A review of minibinder edits against a Brevibacillus BC1872 family protein

The starting design is a 65-residue minibinder that lays its first strand alongside a strand of the target, a BC1872 family protein from Brevibacillus. The binder's first helix rests on the neighboring sheet surface. All structures and outcomes here are a model's predictions, and none was measured in a laboratory.

Target sequence: MRGNGDYMTEQQIIETLATKVMGWVPARLESQGVSHNCTTEQATYWAKVTTDENYGTVIDGKRYVYISRIDWNPLGNITHAYEVLEKLRSLGWRYILSDNTATGETICYLFDGCNTKSINSSAITPQEAICKAAMEVVEQGGIK

Starting design: EEWTLTAPVSDDESDEEIRRDAEIAVRLLARNGVSEDFKDSLISALIEARKALPGGVSRVRFTLR

Here is the predicted structure of the unmutated complex.
Amino acid sequence: MRGNGDYMTEQQIIETLATKVMGWVPARLESQGVSHNCTTEQATYWAKVTTDENYGTVIDGKRYVYISRIDWNPLGNITHAYEVLEKLRSLGWRYILSDNTATGETICYLFDGCNTKSINSSAITPQEAICKAAMEVVEQGGIK
Amino acid sequence: EEWTLTAPVSDDESDEEIRRDAEIAVRLLARNGVSEDFKDSLISALIEARKALPGGVSRVRFTLR
């Protein structure tokens, strides 16, 4: 992945992580309420399946809660980047982050439990390193 | 040159799983020139962090020399 405006925009990276890694469904407000009948590019919300019976909207037998697309940015927010990592961990990936104190560079190492696949990606910030590594997983078909 | 590692630990991990992850991590870091001497310290830190967990997942930060 070449992760900048020449190949993928930051918006496209966030969209890919939200849908391909987090498994969220694109959604938007329409006159009759929230609709999942939209493309990822059209989405103004991410719909996340929940088991919380107190909140959410039921569509096709699943209960969803919604995150505004502007409120989730794993490239710029370390907490959101860790959500990506924890999702990958739930899917069987393991990780370690390393920082070089002299350069400030972060390397994100991803590997499976059998060490048959490994990815490392570096960037100036930990959240960027995480997202870059996660995009490598997507590109290699490591998410079902 | 100093390295700081951040690694997850979960209350449902066995000592064997922690050791396996640490061994993989050491090999990956060694490809980038980091000493393998930290393996036992990393394993110990992760096991201690797991014992201290109230539940769920935590992240352990470990500094290498």

Binder residues E2, T4 and T6 make backbone hydrogen bonds with target T101, D99 and L97, while the helix covers target I96, Y109 and F111. Throughout, residues numbered up to 65 are the binder's, and higher numbers are the target's. Each round edits the best design so far, called the reference.

Round 1 changes E to I at position 1, where the glutamate lies against target N100 and hydrogen-bonds to it. The modelled interface is essentially unchanged, and the reference stays. Isoleucine only grazes N100, and a salt bridge from E13 to R94 also disappears, so neither interaction seems essential.

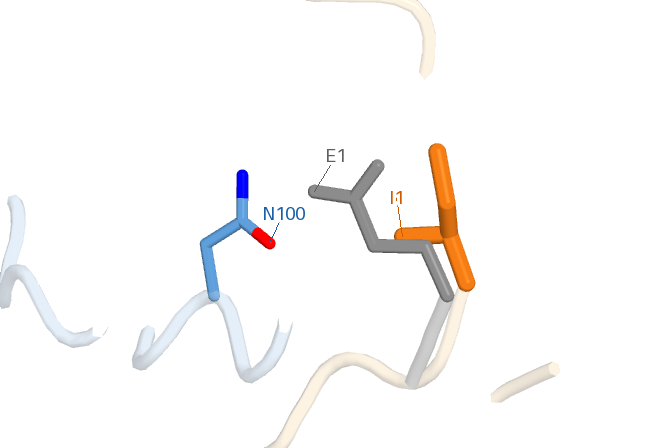
E to I at position 1 beside target N100, with the old side chain gray, the new one orange and target residues blue. Here and below, any dashes link polar atoms that lie close in one sampled model; some don't hold up in repeat predictions, and the text doesn't count them.

Round 2 combines L to I at position 5, L to Y at position 29 and R to Y at position 59. The old residues touch I96 and S98, Y109, and Y82, respectively. The calculation strongly disfavors the set, which is dropped. The model cannot place this binder reliably. Branching at 5 or extra bulk at 29 could disturb the fit, but no edit is isolated.

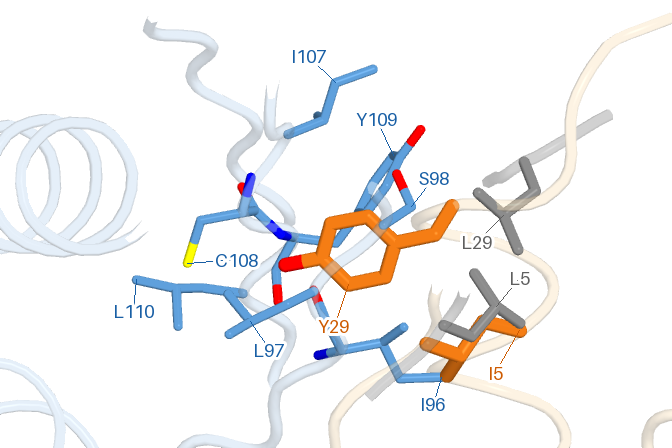
L to Y at position 29 and L to I at position 5, laid onto the earlier pose near target I96, S98 and Y109.

Round 3 tries P to Q at position 8, where proline sits against R89 and Y95. The predicted effect is strongly negative, and proline stays. No dependable binding mode emerges, perhaps because this site has little room for a longer side chain.

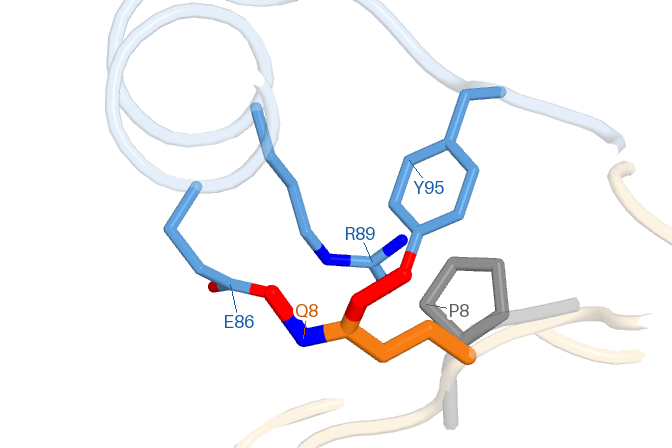
P to Q at position 8, with target E86, R89 and Y95.

Round 4 makes W to R at position 3, replacing a ring that spreads over S98, D99, N100 and I107. The edit is predicted to impair binding severely and is discarded. The binder's placement becomes uncertain. A flexible, charged chain may be a poor substitute for a flat ring here.

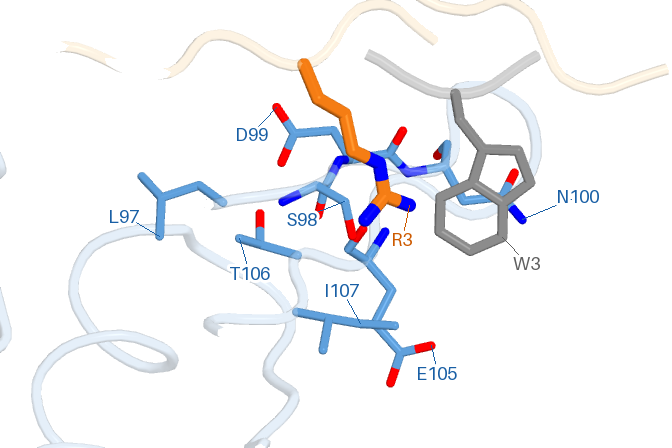
W to R at position 3, laid onto the earlier pose near target S98, D99, N100 and I107.

Round 5 changes D to N at position 21 in the helix. The aspartate touches R94 and F111 and forms a salt bridge with R94. The modelled interface improves, giving a new reference. Asparagine still touches both residues, although R94 loses its salt bridges to positions 21 and 13. A neutral amide probably costs less than a carboxylate to shield from water beside the F111 ring.

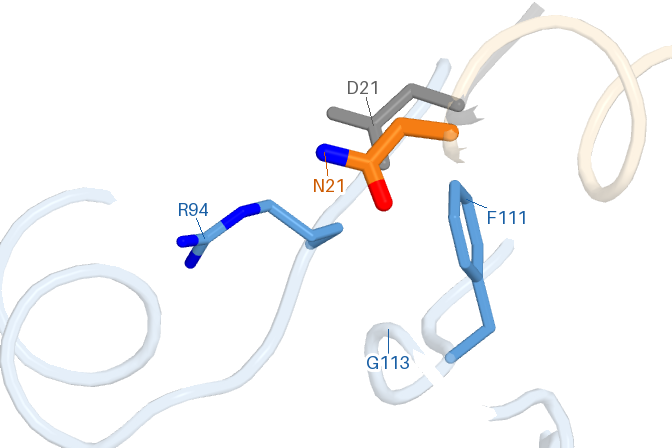
D to N at position 21, with target R94, F111 and G113.

Round 6 makes V to I at position 34, a loop residue with no consistent target contact. This edit is favored by the calculation and carried forward. Isoleucine just reaches S98, which is too little contact to explain the gain.

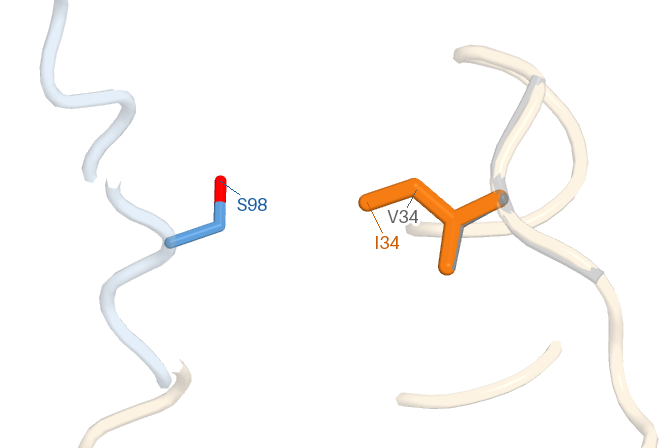
V to I at position 34, near target S98.

Round 7 brings together T to I at position 4, N to E at position 32 and R to L at position 59. T4 pairs with the D99 backbone, N32 rests on and hydrogen-bonds to Y109, and R59 touches Y82. The modelled interface deteriorates sharply, and the reference stands. I4 keeps the pairing and adds contact with T101, and L59 still meets Y82. However, E32 leaves Y109 for I107, and L28 loses S118. A charge beside hydrophobic I107 is one possible cause.

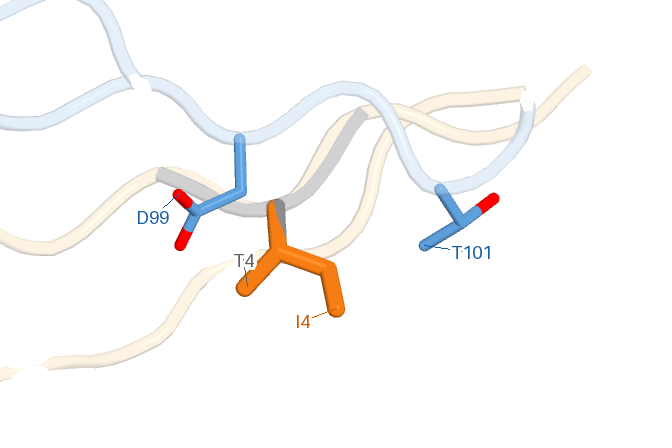
T to I at position 4, with target D99 and T101.

Round 8 pairs T to D at position 6 with L to I at position 28. T6 lies against L97 and bonds to its backbone, while L28 covers Y109, F111 and S118. The pair is expected to reduce affinity greatly and is not kept. The model finds no convincing arrangement. Aspartate suits strands poorly and isoleucine reshapes a central helix contact, so either could be responsible.

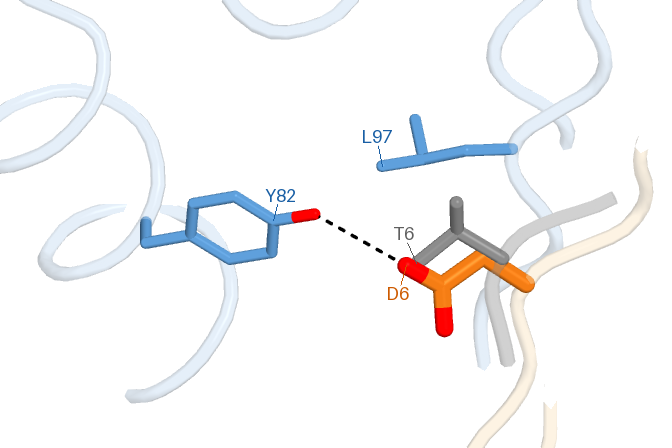
T to D at position 6, with target Y82 and L97.

Round 9 makes L to V at position 28 and N to Y at position 32, both of which touch Y109 in the reference. The predicted effect is negative, so neither is adopted. Y32 lies on Y109 and N120 and hydrogen-bonds to S118 and N120. The shorter V28 keeps F111 and S118 but loses Y109, as Y32 loses the hydrogen bond to it. The added polar contacts may not repay a weaker hold on that ring.

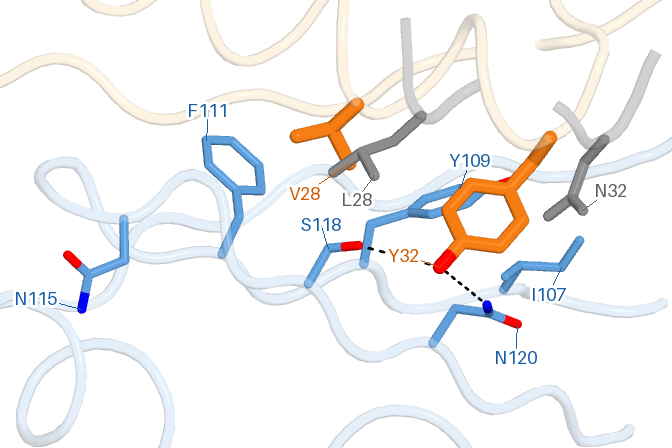
N to Y at position 32 and L to V at position 28, with target Y109, F111, S118 and N120.

Round 10 combines T to F at position 4, P to Y at position 8 and R to V at position 59. The original residues meet the D99 backbone, R89 and Y95, and Y82, respectively. The calculation disfavors the combination heavily, leaving the reference in place. No reliable pose is found. Large rings may crowd the paired strand, though the valine could also contribute.

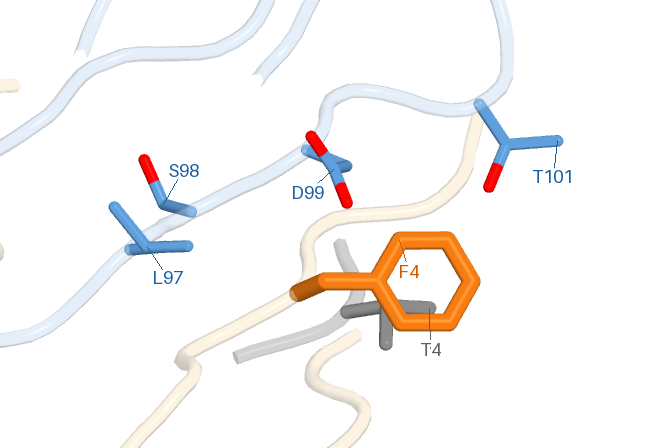
T to F at position 4, laid onto the earlier pose near target L97, S98, D99 and T101.

Round 11 makes W to H at position 3 and P to A at position 8. W3 now touches S98, D99 and N100, and P8 touches R89 and Y95. Together the edits are predicted to improve binding, and both enter the reference. H3 contacts only N100. A8 keeps proline's neighbors and gains a backbone hydrogen bond to R89. Alanine is small and frees a backbone NH that proline lacks, which could help, but the credit belongs to the pair.

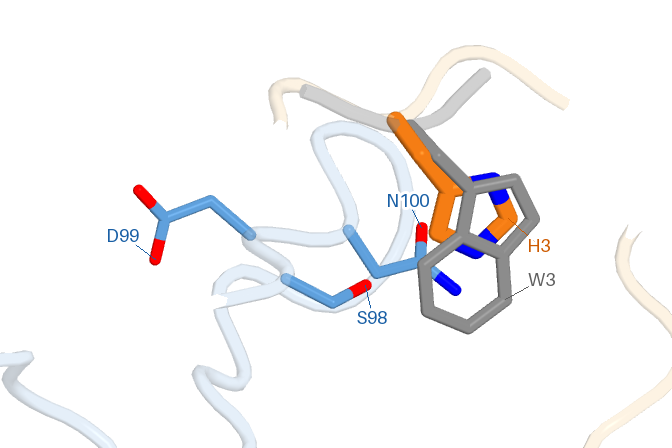
W to H at position 3, with target S98, D99 and N100.

Round 12 tries I to H at position 24 and R to L at position 61. I24 rests on F111 and N115, while R61 has no lasting target contact at this stage. The modelled interface deteriorates substantially, and both edits are dropped. H24 keeps those neighbors and adds a hydrogen bond to N115, L61 stays clear of the target, and L28 loses Y109. A polar ring may displace the helix, although an indirect effect from position 61 is possible.

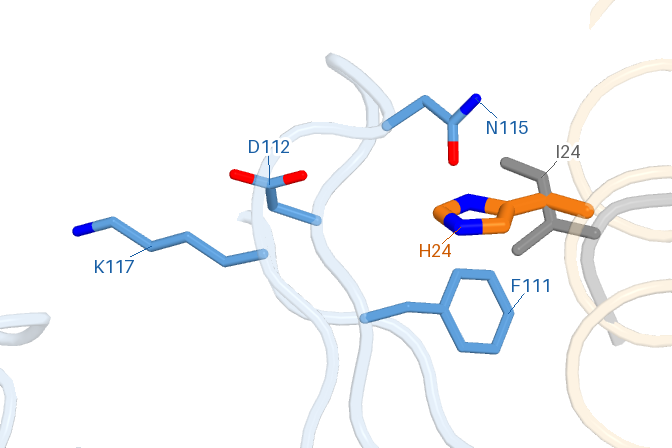
I to H at position 24, with target F111, D112, N115 and K117.

Round 13 makes N to D at position 21, where asparagine currently touches F111. Affinity is expected to fall, so asparagine remains. The salt bridge with R94 returns, and L29 loses a contact with I96. This mirrors round 5 and supports the inference that neutrality beside F111 is worth more than the ion pair.

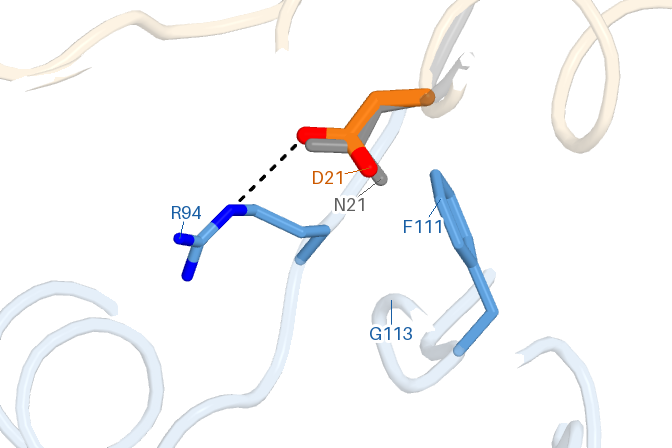
N to D at position 21, with target R94, F111 and G113.

Round 14 changes L to M at position 5, where leucine sits on I96 and S98. The predicted effect is severely negative, and leucine is retained. The model no longer settles on a pose. Both side chains are hydrophobic, so leucine's particular shape probably matters.

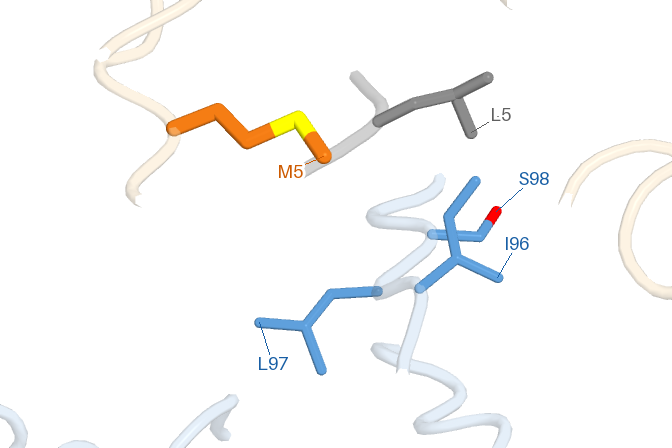
L to M at position 5, laid onto the earlier pose near target I96, L97 and S98.

Round 15 combines E to S at position 1, A to M at position 7 and V to T at position 57. The old residues only brush the target: E1 at N100 and A102, A7 at Y95 and I96, and V57 at E86 and R89. The set is expected to enhance affinity and becomes the reference. S1 makes no regular contact, M7 settles onto I96, and T57 meets E86 with a hydrogen bond. Longer hydrophobic reach and a hydroxyl facing a carboxylate are both plausible contributors.

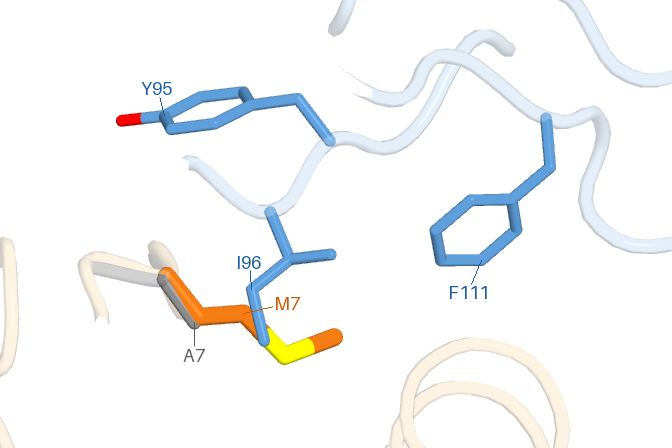
A to M at position 7, with target Y95, I96 and F111.

Round 16 tries A to Y at position 8, where alanine touches R89 and Y95 and its backbone bonds to R89. The calculation strongly disfavors it, and alanine stays. Tyrosine touches the same residues, but R89 loses its hydrogen bonds with position 8 and S10. A25 loses F111, and T57 sits less closely against E86. As with glutamine, bulk here appears to disrupt the fit.

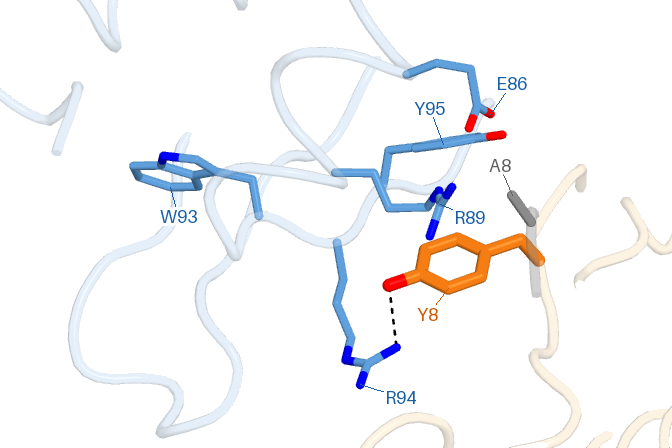
A to Y at position 8, with target E86, R89, R94 and Y95.

Round 17 makes E to T at position 2, V to I at position 9 and E to Q at position 13. E2 pairs with the T101 backbone, V9 grazes R89, and E13 now forms a salt bridge with R89. The predicted effect is neutral, and the reference is kept. T2 preserves the pairing and I9 still grazes R89, while Q13 leaves the target and the hydrogen bonds from A8 and S10 to R89 vanish. Those polar contacts may be dispensable, or other changes may offset their loss.

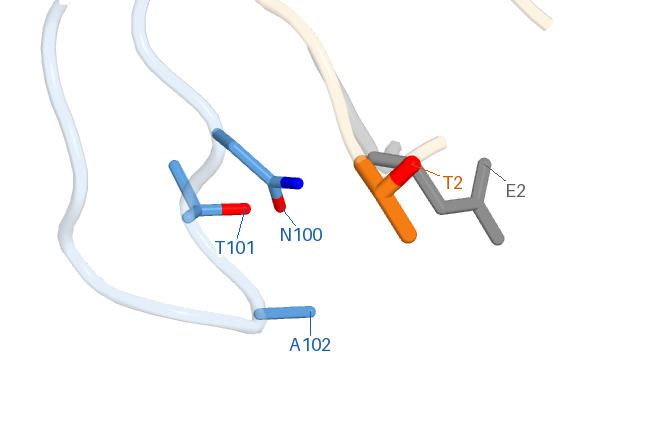
E to T at position 2, with target N100, T101 and A102.

The best design is the reference from round 15, carrying S1, H3, M7, A8, N21, I34 and T57. Its interface is predicted with confidence, and the calculation favors it far above the start.

Best design: SEHTLTMAVSDDESDEEIRRNAEIAVRLLARNGISEDFKDSLISALIEARKALPGGTSRVRFTLR

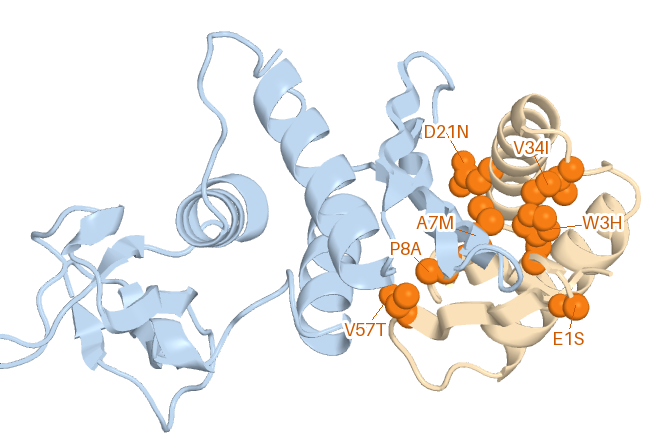
The whole final complex, with the target pale blue, the binder pale orange and side chains that differ from the start as orange spheres.

The predictions favor a binder strand whose positions 2, 4 and 6 pair with the target backbone at T101, D99 and L97. Along it, they favor a ring over arginine at 3, leucine at 5 against I96 and S98, and a small residue at 8 against R89 and Y95. Methionine at 5 and glutamine or tyrosine at 8 are best avoided. Methionine at 7 on I96 and threonine at 57 beside E86 are supported only as part of a combination.

On the helix, the predictions favor hydrophobic I24, A25, L28 and L29 over the target's I96, Y109 and F111, with N32 bonding to Y109 and isoleucine in the loop at 34. Neutral asparagine is preferred to aspartate at 21, even at the cost of a salt bridge. R59 on Y82 is a cautious choice to keep, since every replacement came in a disfavored combination. In these models, an extra hydrogen bond or salt bridge does not make up for disturbed packing on the target's sheet.